The surface this nanobody covered was a short loop and the helices around it, with a pair of arginines at one end and a hydrophobic patch at the other. It belongs to an ArnR1-like winged helix-turn-helix domain-containing protein from the Asgard group of archaea.

The target sequence: MPMVELVAKRLLTRNPHIGLGVVDLIVLLWLFTNPYDNNRRQLSSMKNILKMTETIQSPTGRVNLTDEELTQVVLGSLKRLKEKQLIYIRSAGVHYIRATLTQKGIDLVESSLPSGVLRRVTEEFGDNP

The starting nanobody: DVQLVESGGGLVQAGGSLRLSCAASGFTFSKEAMYWGRQAPGKGREWVSGIEADGRDTAYASSVKGRFTISRDNAKNTLYLQMNNLKPEDTALYYCAKLYISIRYSDFYWGQGTQVTVSS

Computed backbone of the complex, before any changes:
Amino acid sequence: MPMVELVAKRLLTRNPHIGLGVVDLIVLLWLFTNPYDNNRRQLSSMKNILKMTETIQSPTGRVNLTDEELTQVVLGSLKRLKEKQLIYIRSAGVHYIRATLTQKGIDLVESSLPSGVLRRVTEEFGDNP
Amino acid sequence: DVQLVESGGGLVQAGGSLRLSCAASGFTFSKEAMYWGRQAPGKGREWVSGIEADGRDTAYASSVKGRFTISRDNAKNTLYLQMNNLKPEDTALYYCAKLYISIRYSDFYWGQGTQVTVSS
């Protein structure tokens, strides 16, 4: 199970009034760790990470969601993050998104987690294309 | 079924102490962060304190910091709140809580509460 899911749950427990779900914080961390200047991410990378989380997996360890359903989970999460003013979205489609964190989103992540943890999360996203 | 059952409330004079307990069942207690909240008459429910699953990280509302201590015993599936130097303002129904986390939202699951009344 990716370390990112544990870190996302820690963000929720440290911000218990935020009302977001675990996938929302995984997506937020994914956008936070974006290594590219153009803020573009491949949706397939996020879907691959979600397939490995305990939250998405069935009891047999197999994902029951179709590829389209996973796409809708990610897009729904982007809408919720925007509604909470944690991200700014330039574009979002079935293959790519262009989004970045607002200052509120950056502050949420950085105030809740040590920098060493954030570096390890960044490495995990790089290891799970 | 998740159950959170608070106990230990009562009537106490200002400056006194009480220890609240919360017996938890229906989930893996040792894997969950736990919280205390309270609701005074005519007010909304407010967060009081929180503790991470392993007991190593705690947080407090400013109004209770230094006077209240949250703790847990994972072997007994029990959450505690030690309340010292109680004030009339602390009079409230006190609730144990856990965070329910799903794909798309999170919210608190609350116990039934235990009444604390602090007389002047």

Every structure and outcome here was computed, and none was measured in an experiment. Residues are numbered sequentially along each chain, not by an antibody scheme. Each step was made on the best design so far, called the reference, and compared with it.

The first step paired Y105N and S106H in the binder's CDR3. Tyr105 only grazed the target's loop from Gly19 to Gly21, while Ser106 made backbone hydrogen bonds with Gly19 and Leu20 and a side-chain bond to the Leu20 backbone. In silico, the variant's affinity declined sharply. No reliable binding pose emerged. Histidine may have been too large to replace that serine, but either change could have been responsible.

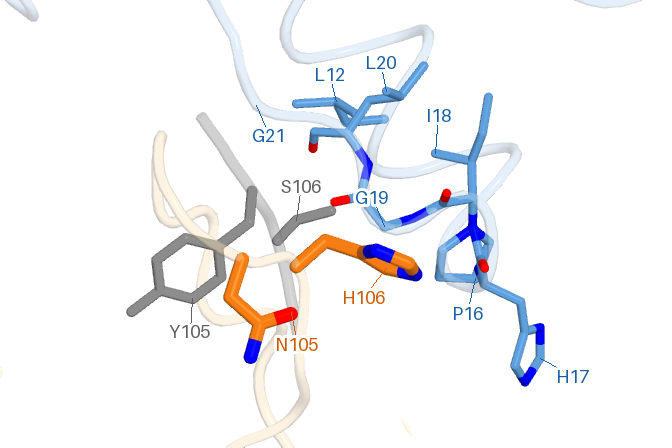
Y105N and S106H near the target's Gly19, Leu20 and Gly21, with old side chains gray, new ones orange and target residues blue. In every panel, a dashed line is a polar contact in that particular model; a bond that most other predictions lack is treated as absent in the text.

Next came I103L, at a CDR3 isoleucine resting against the target's Val23 and Ile56. As a result, predicted affinity increased, and this variant became the reference. Leucine kept both contacts, reached Thr55 and formed backbone hydrogen bonds with Val22 and Val23. Moving the side chain's branch point outward probably let the two backbones pair more closely.

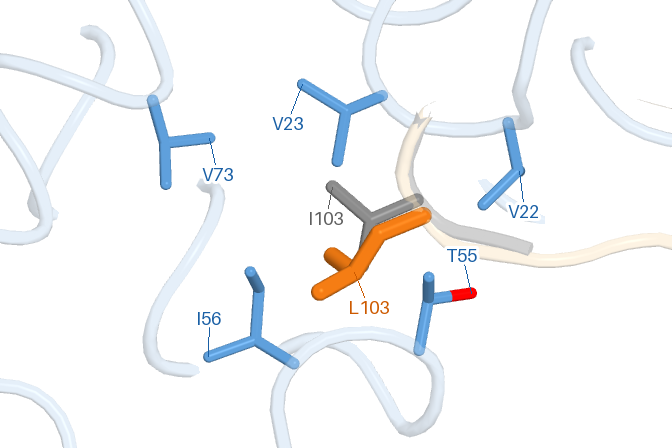
I103L beside the target's Val22, Val23, Thr55 and Ile56.

In CDR1, Y35D replaced a tyrosine that hydrogen-bonded to the backbone of the target's Thr13 and lay against Pro16. Under this change, modelled affinity went down steeply. The complex could not be placed with confidence. Aspartate is short and charged, and probably could supply neither the bond nor the packing.

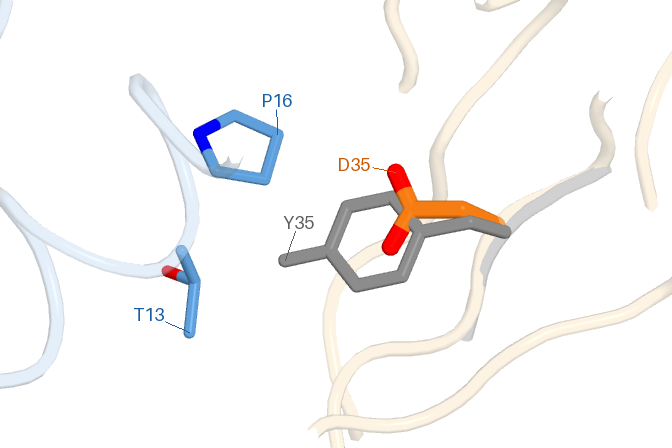
Y35D overlaid on the reference pose, with the target's Thr13 and Pro16.

L99V and S102Y came together in CDR3, where Leu99 touched the target's Leu12 and Pro16, and Ser102 paired its backbone with Val22. With the binder carrying both, its expected affinity fell a long way. There was no dependable pose to inspect. Valine may have fallen short of leucine's contacts, though the added tyrosine could also have mattered.

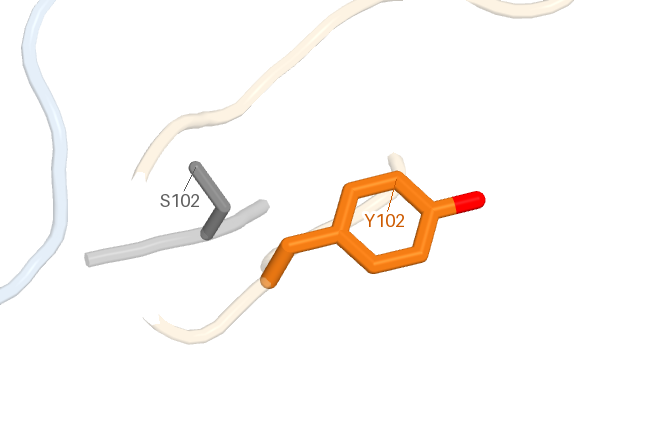
S102Y overlaid on the reference pose, with no target residue close enough to draw.

S106Y changed only the binder serine that bonded to the target's Gly19 and Leu20. The predicted effect was much weaker binding. No convincing pose formed, which suggests that an aromatic ring could not fit where the backbones ran so close together.

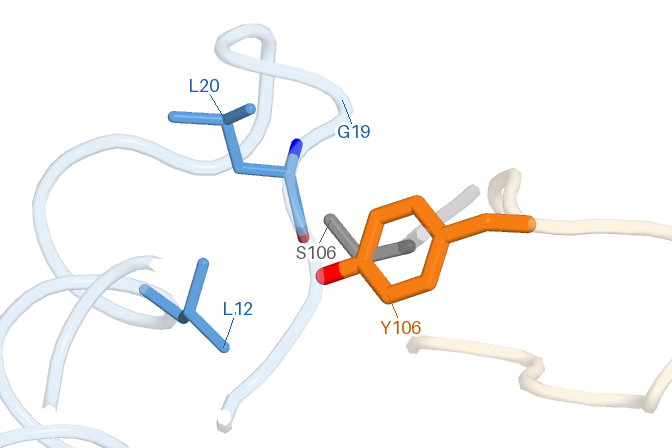
S106Y overlaid on the reference pose, with the target's Leu12, Gly19 and Leu20.

Next door, Y105L replaced the tyrosine that skimmed the target's Gly19, Leu20 and Gly21. This amounted to a major downgrade in computed binding. The pose became uncertain, and such light contacts do not explain so large a loss.

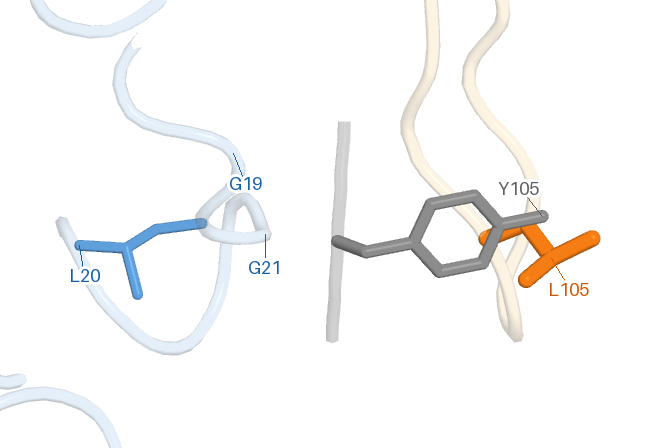
Y105L overlaid on the reference pose, with the target's Gly19 to Gly21.

Y35F removed just the hydroxyl from the CDR1 tyrosine that met the target's Thr13 and Pro16. In silico, affinity dropped far below that of the reference. As with aspartate, no trustworthy pose remained. Since phenylalanine keeps the ring, the likeliest cause was the missing hydrogen bond to the Thr13 backbone.

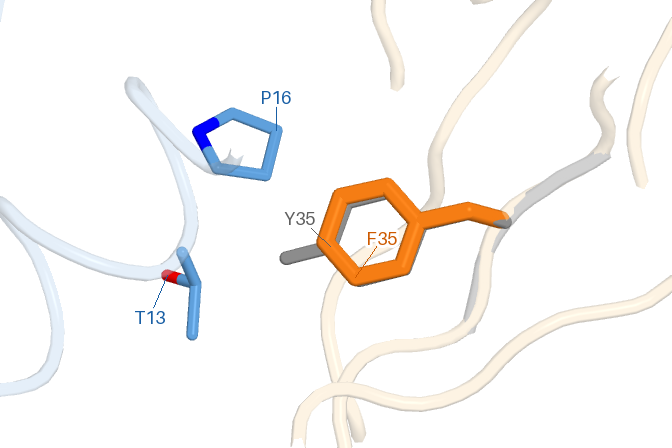
Y35F overlaid on the reference pose, with the target's Thr13 and Pro16.

The following step combined L103W and R104F in CDR3. Leu103 lay against the target's Val23, Thr55 and Ile56, while Arg104 pressed against another positive residue, the target's Arg80. As a result of the pair, predicted affinity increased, and both changes were carried forward.

Trp103 kept leucine's backbone bonds and packing and extended to the target's Leu65 and Val73. Phe104 also met Val73, although the binder's Glu52 lost a hydrogen bond to the target's Thr13. Wider hydrophobic contact and relief of charge repulsion were both plausible reasons, and this step could not separate them.

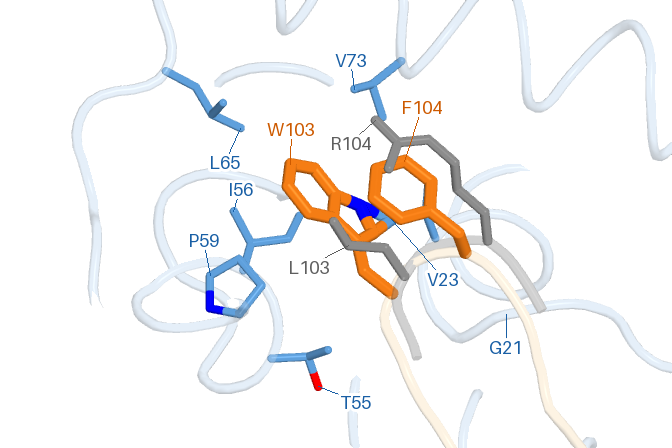
L103W and R104F among the target's Val23, Ile56, Leu65 and Val73.

F108L exchanged a CDR3 phenylalanine that sat on the target's Pro16. Under this change, computed affinity went up, making the variant the new reference. Leu108 touched both Pro16 and His17, perhaps because a flexible side chain followed the loop better than a flat ring. Meanwhile, the binder's Trp103 lost contact with the target's Ile56, Leu65 and Val73 and now lay against Val22, Val23, Ile26 and Leu50.

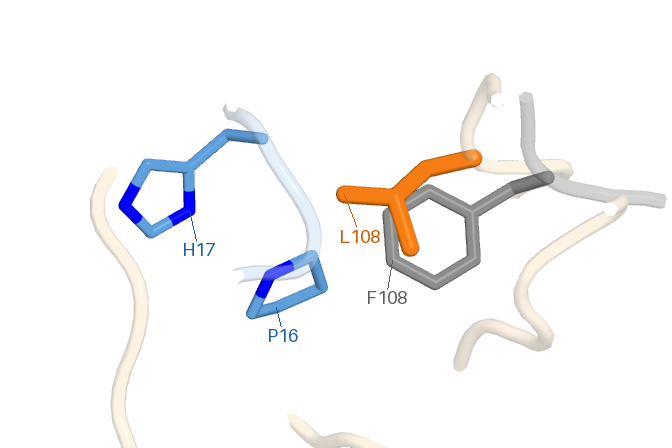
F108L beside the target's Pro16 and His17.

S102G removed the side chain from the CDR3 serine whose backbone bonded to the target's Val22. With glycine there, expected affinity held steady, and the reference kept its serine. The bond survived, as it needs no side chain. The binder's Trp103 gained contacts with the target's Thr53 and Ile56, to no clear benefit.

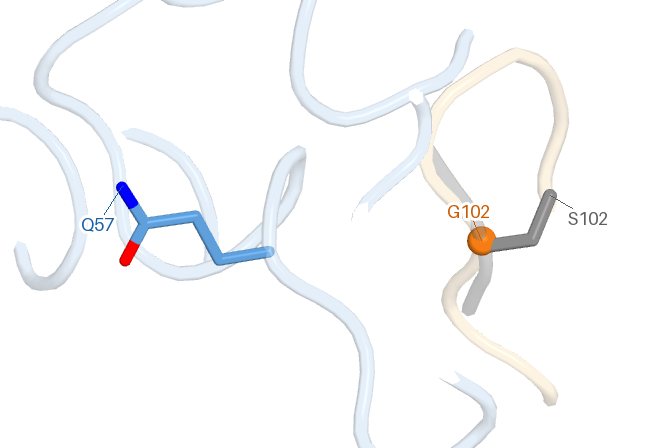
S102G near the target's Gln57.

L99F and Y105F put two phenylalanines into CDR3. Leu99 by now touched the target's Leu12, Thr13 and Pro16, and Tyr105 still brushed Gly19 to Gly21. The modelled effect was far weaker binding. Without a credible pose, the cause stayed open: crowding at binder position 99, the missing hydroxyl at 105, or both.

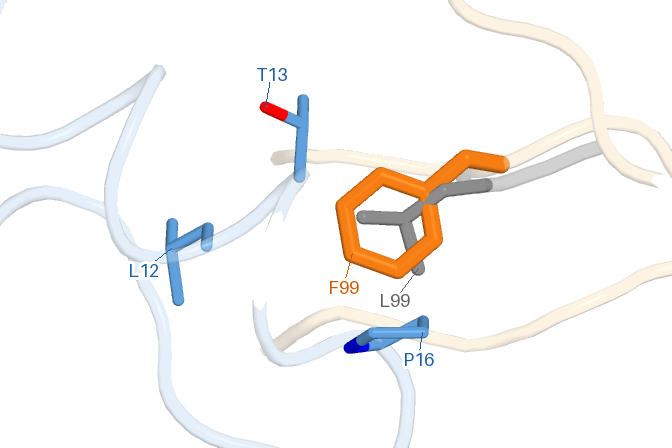
L99F beside the target's Leu12, Thr13 and Pro16.

S102G then returned alongside W103L. Both old residues bonded to the backbone of the target's Val22, and the tryptophan lay on the patch around Val23, Ile26 and Leu50. The pair proved neutral for predicted binding, so the reference stayed. The backbone bonds persisted, Leu103 touched the target's Val23 and Thr55, and the binder's Phe104 picked up Val23 too. Tryptophan's bulk thus seemed dispensable in this setting.

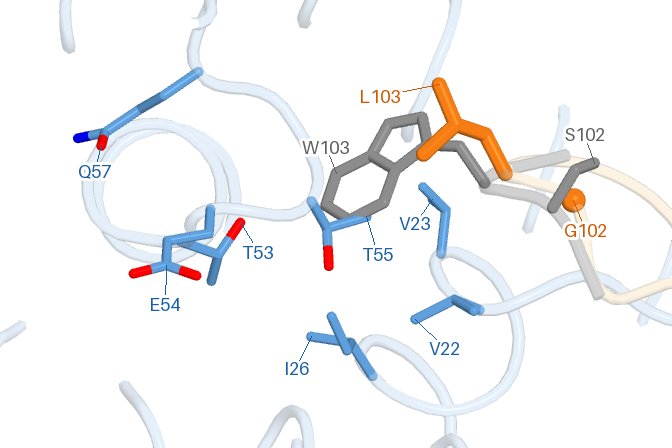
S102G and W103L near the target's Val22, Val23, Ile26 and Thr55.

F104Y added a hydroxyl to the CDR3 ring resting on the target's Val73. In silico, affinity was on par with the reference, and the change was not kept. Tyr104 only grazed the target's Leu20, Gly21 and Asp24, suggesting that the Val73 contact had been worth little.

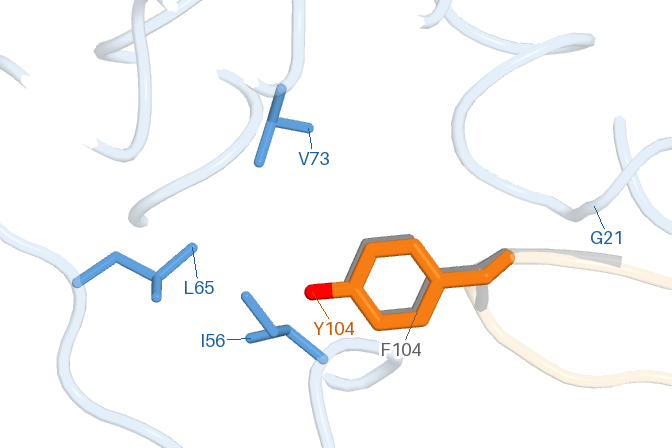
F104Y with the target's Gly21, Ile56, Leu65 and Val73.

Another step joined W103L to Y105G, replacing the tryptophan on the target's hydrophobic patch and the tyrosine alongside its Gly19 to Gly21. As a result, computed affinity decreased. Leu103 kept its backbone bonds and touched the target's Val23 and Thr55, and Gly105 still skimmed the loop, but the binder's Leu99 lost contact with the target's Leu12.

Leucine had been tolerated at 103, so suspicion fell on the glycine, which may have loosened CDR3. The contacts do not explain why this cost less than Y105L.

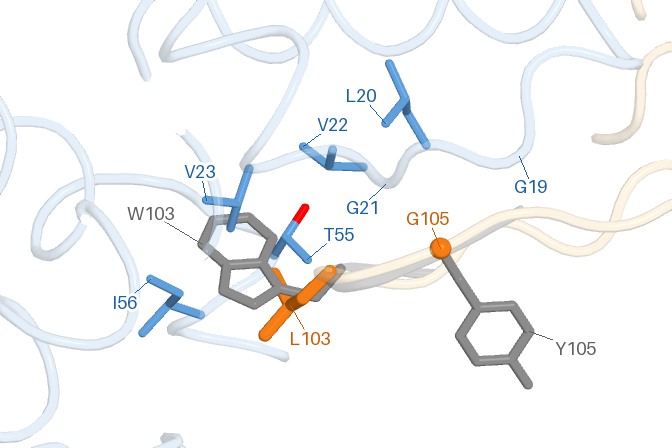
W103L and Y105G along the target's Gly19 to Val23, with Thr55 and Ile56.

L99Y and Y105R replaced the binder leucine nestled against the target's Leu12, Thr13 and Pro16, and the tyrosine at the edge of the loop. With both in place, expected affinity fell sharply. No pose could be assigned reliably. A ring at 99 may again have been too bulky, but the arginine's share was unknown.

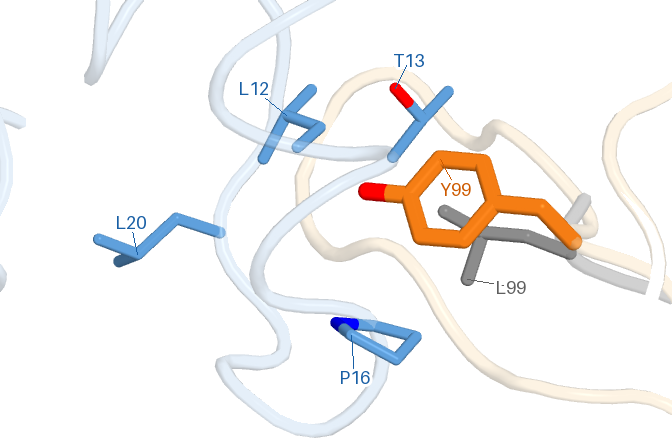
L99Y overlaid on the reference pose, with the target's Leu12, Thr13, Pro16 and Leu20.

S106I put a branched hydrophobic side chain in place of the CDR3 serine bonded to the target's Gly19 and Leu20. The predicted effect was a large loss of binding. The pose was again unresolved. Like histidine and tyrosine, isoleucine probably crowded the loop while giving up serine's short side-chain hydrogen bond.

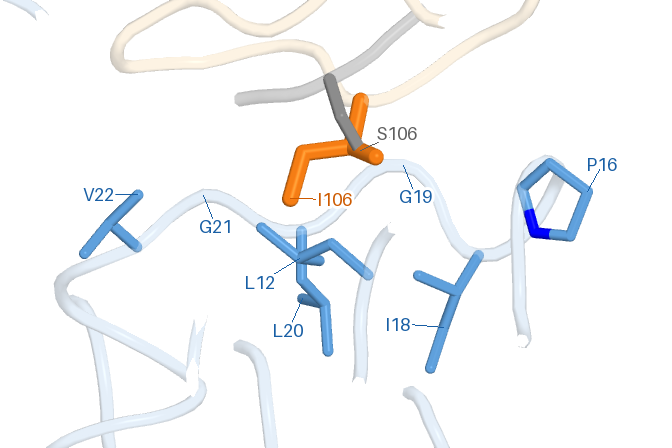
S106I overlaid on the reference pose, with the target's Ile18, Gly19 and Leu20.

The best design overall was the reference set by F108L. It differed from the start by I103W, R104F and F108L, and was predicted to bind far better, with a confidently modelled interface.

Its sequence: DVQLVESGGGLVQAGGSLRLSCAASGFTFSKEAMYWGRQAPGKGREWVSGIEADGRDTAYASSVKGRFTISRDNAKNTLYLQMNNLKPEDTALYYCAKLYISWFYSDLYWGQGTQVTVSS

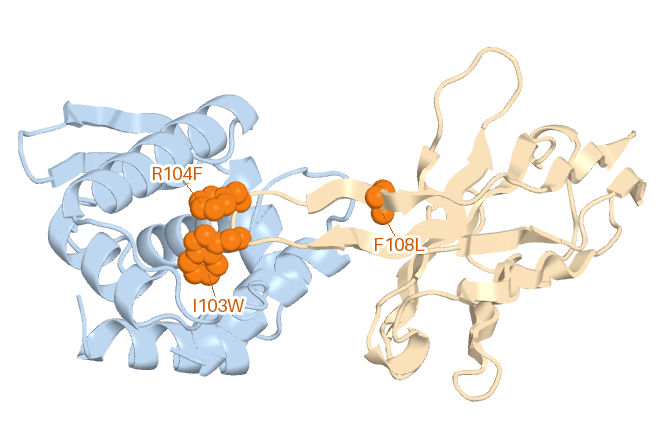
The whole final complex, with the target pale blue, the binder pale orange and the side chains that differ from the start as orange spheres.

Against this target, the predictions favored a CDR3 that paired its backbone with the stretch from Gly19 to Val23, through binder positions 102, 103 and 106. Serine or glycine served at 102, and leucine or tryptophan at 103, whereas every larger residue tried in place of Ser106 fared badly. At 104, an uncharged phenylalanine or tyrosine suited a spot where arginine had faced a like charge, although that replacement was never tested alone.

Around the target's Thr13, Pro16 and His17, the models preferred a binder with Tyr35, hydroxyl included, and leucines at 99 and 108, though 99 was only ever changed in pairs. The binder's Ala33, Trp47 and Glu52 also met this region, and its Asp57 formed salt bridges with the target's Arg10 and Arg14, but none of these was varied. The predictions argued against bulk at binder position 106, against losing the hydrogen bond at 35, and against replacing Tyr105, however lightly it seemed to touch the target.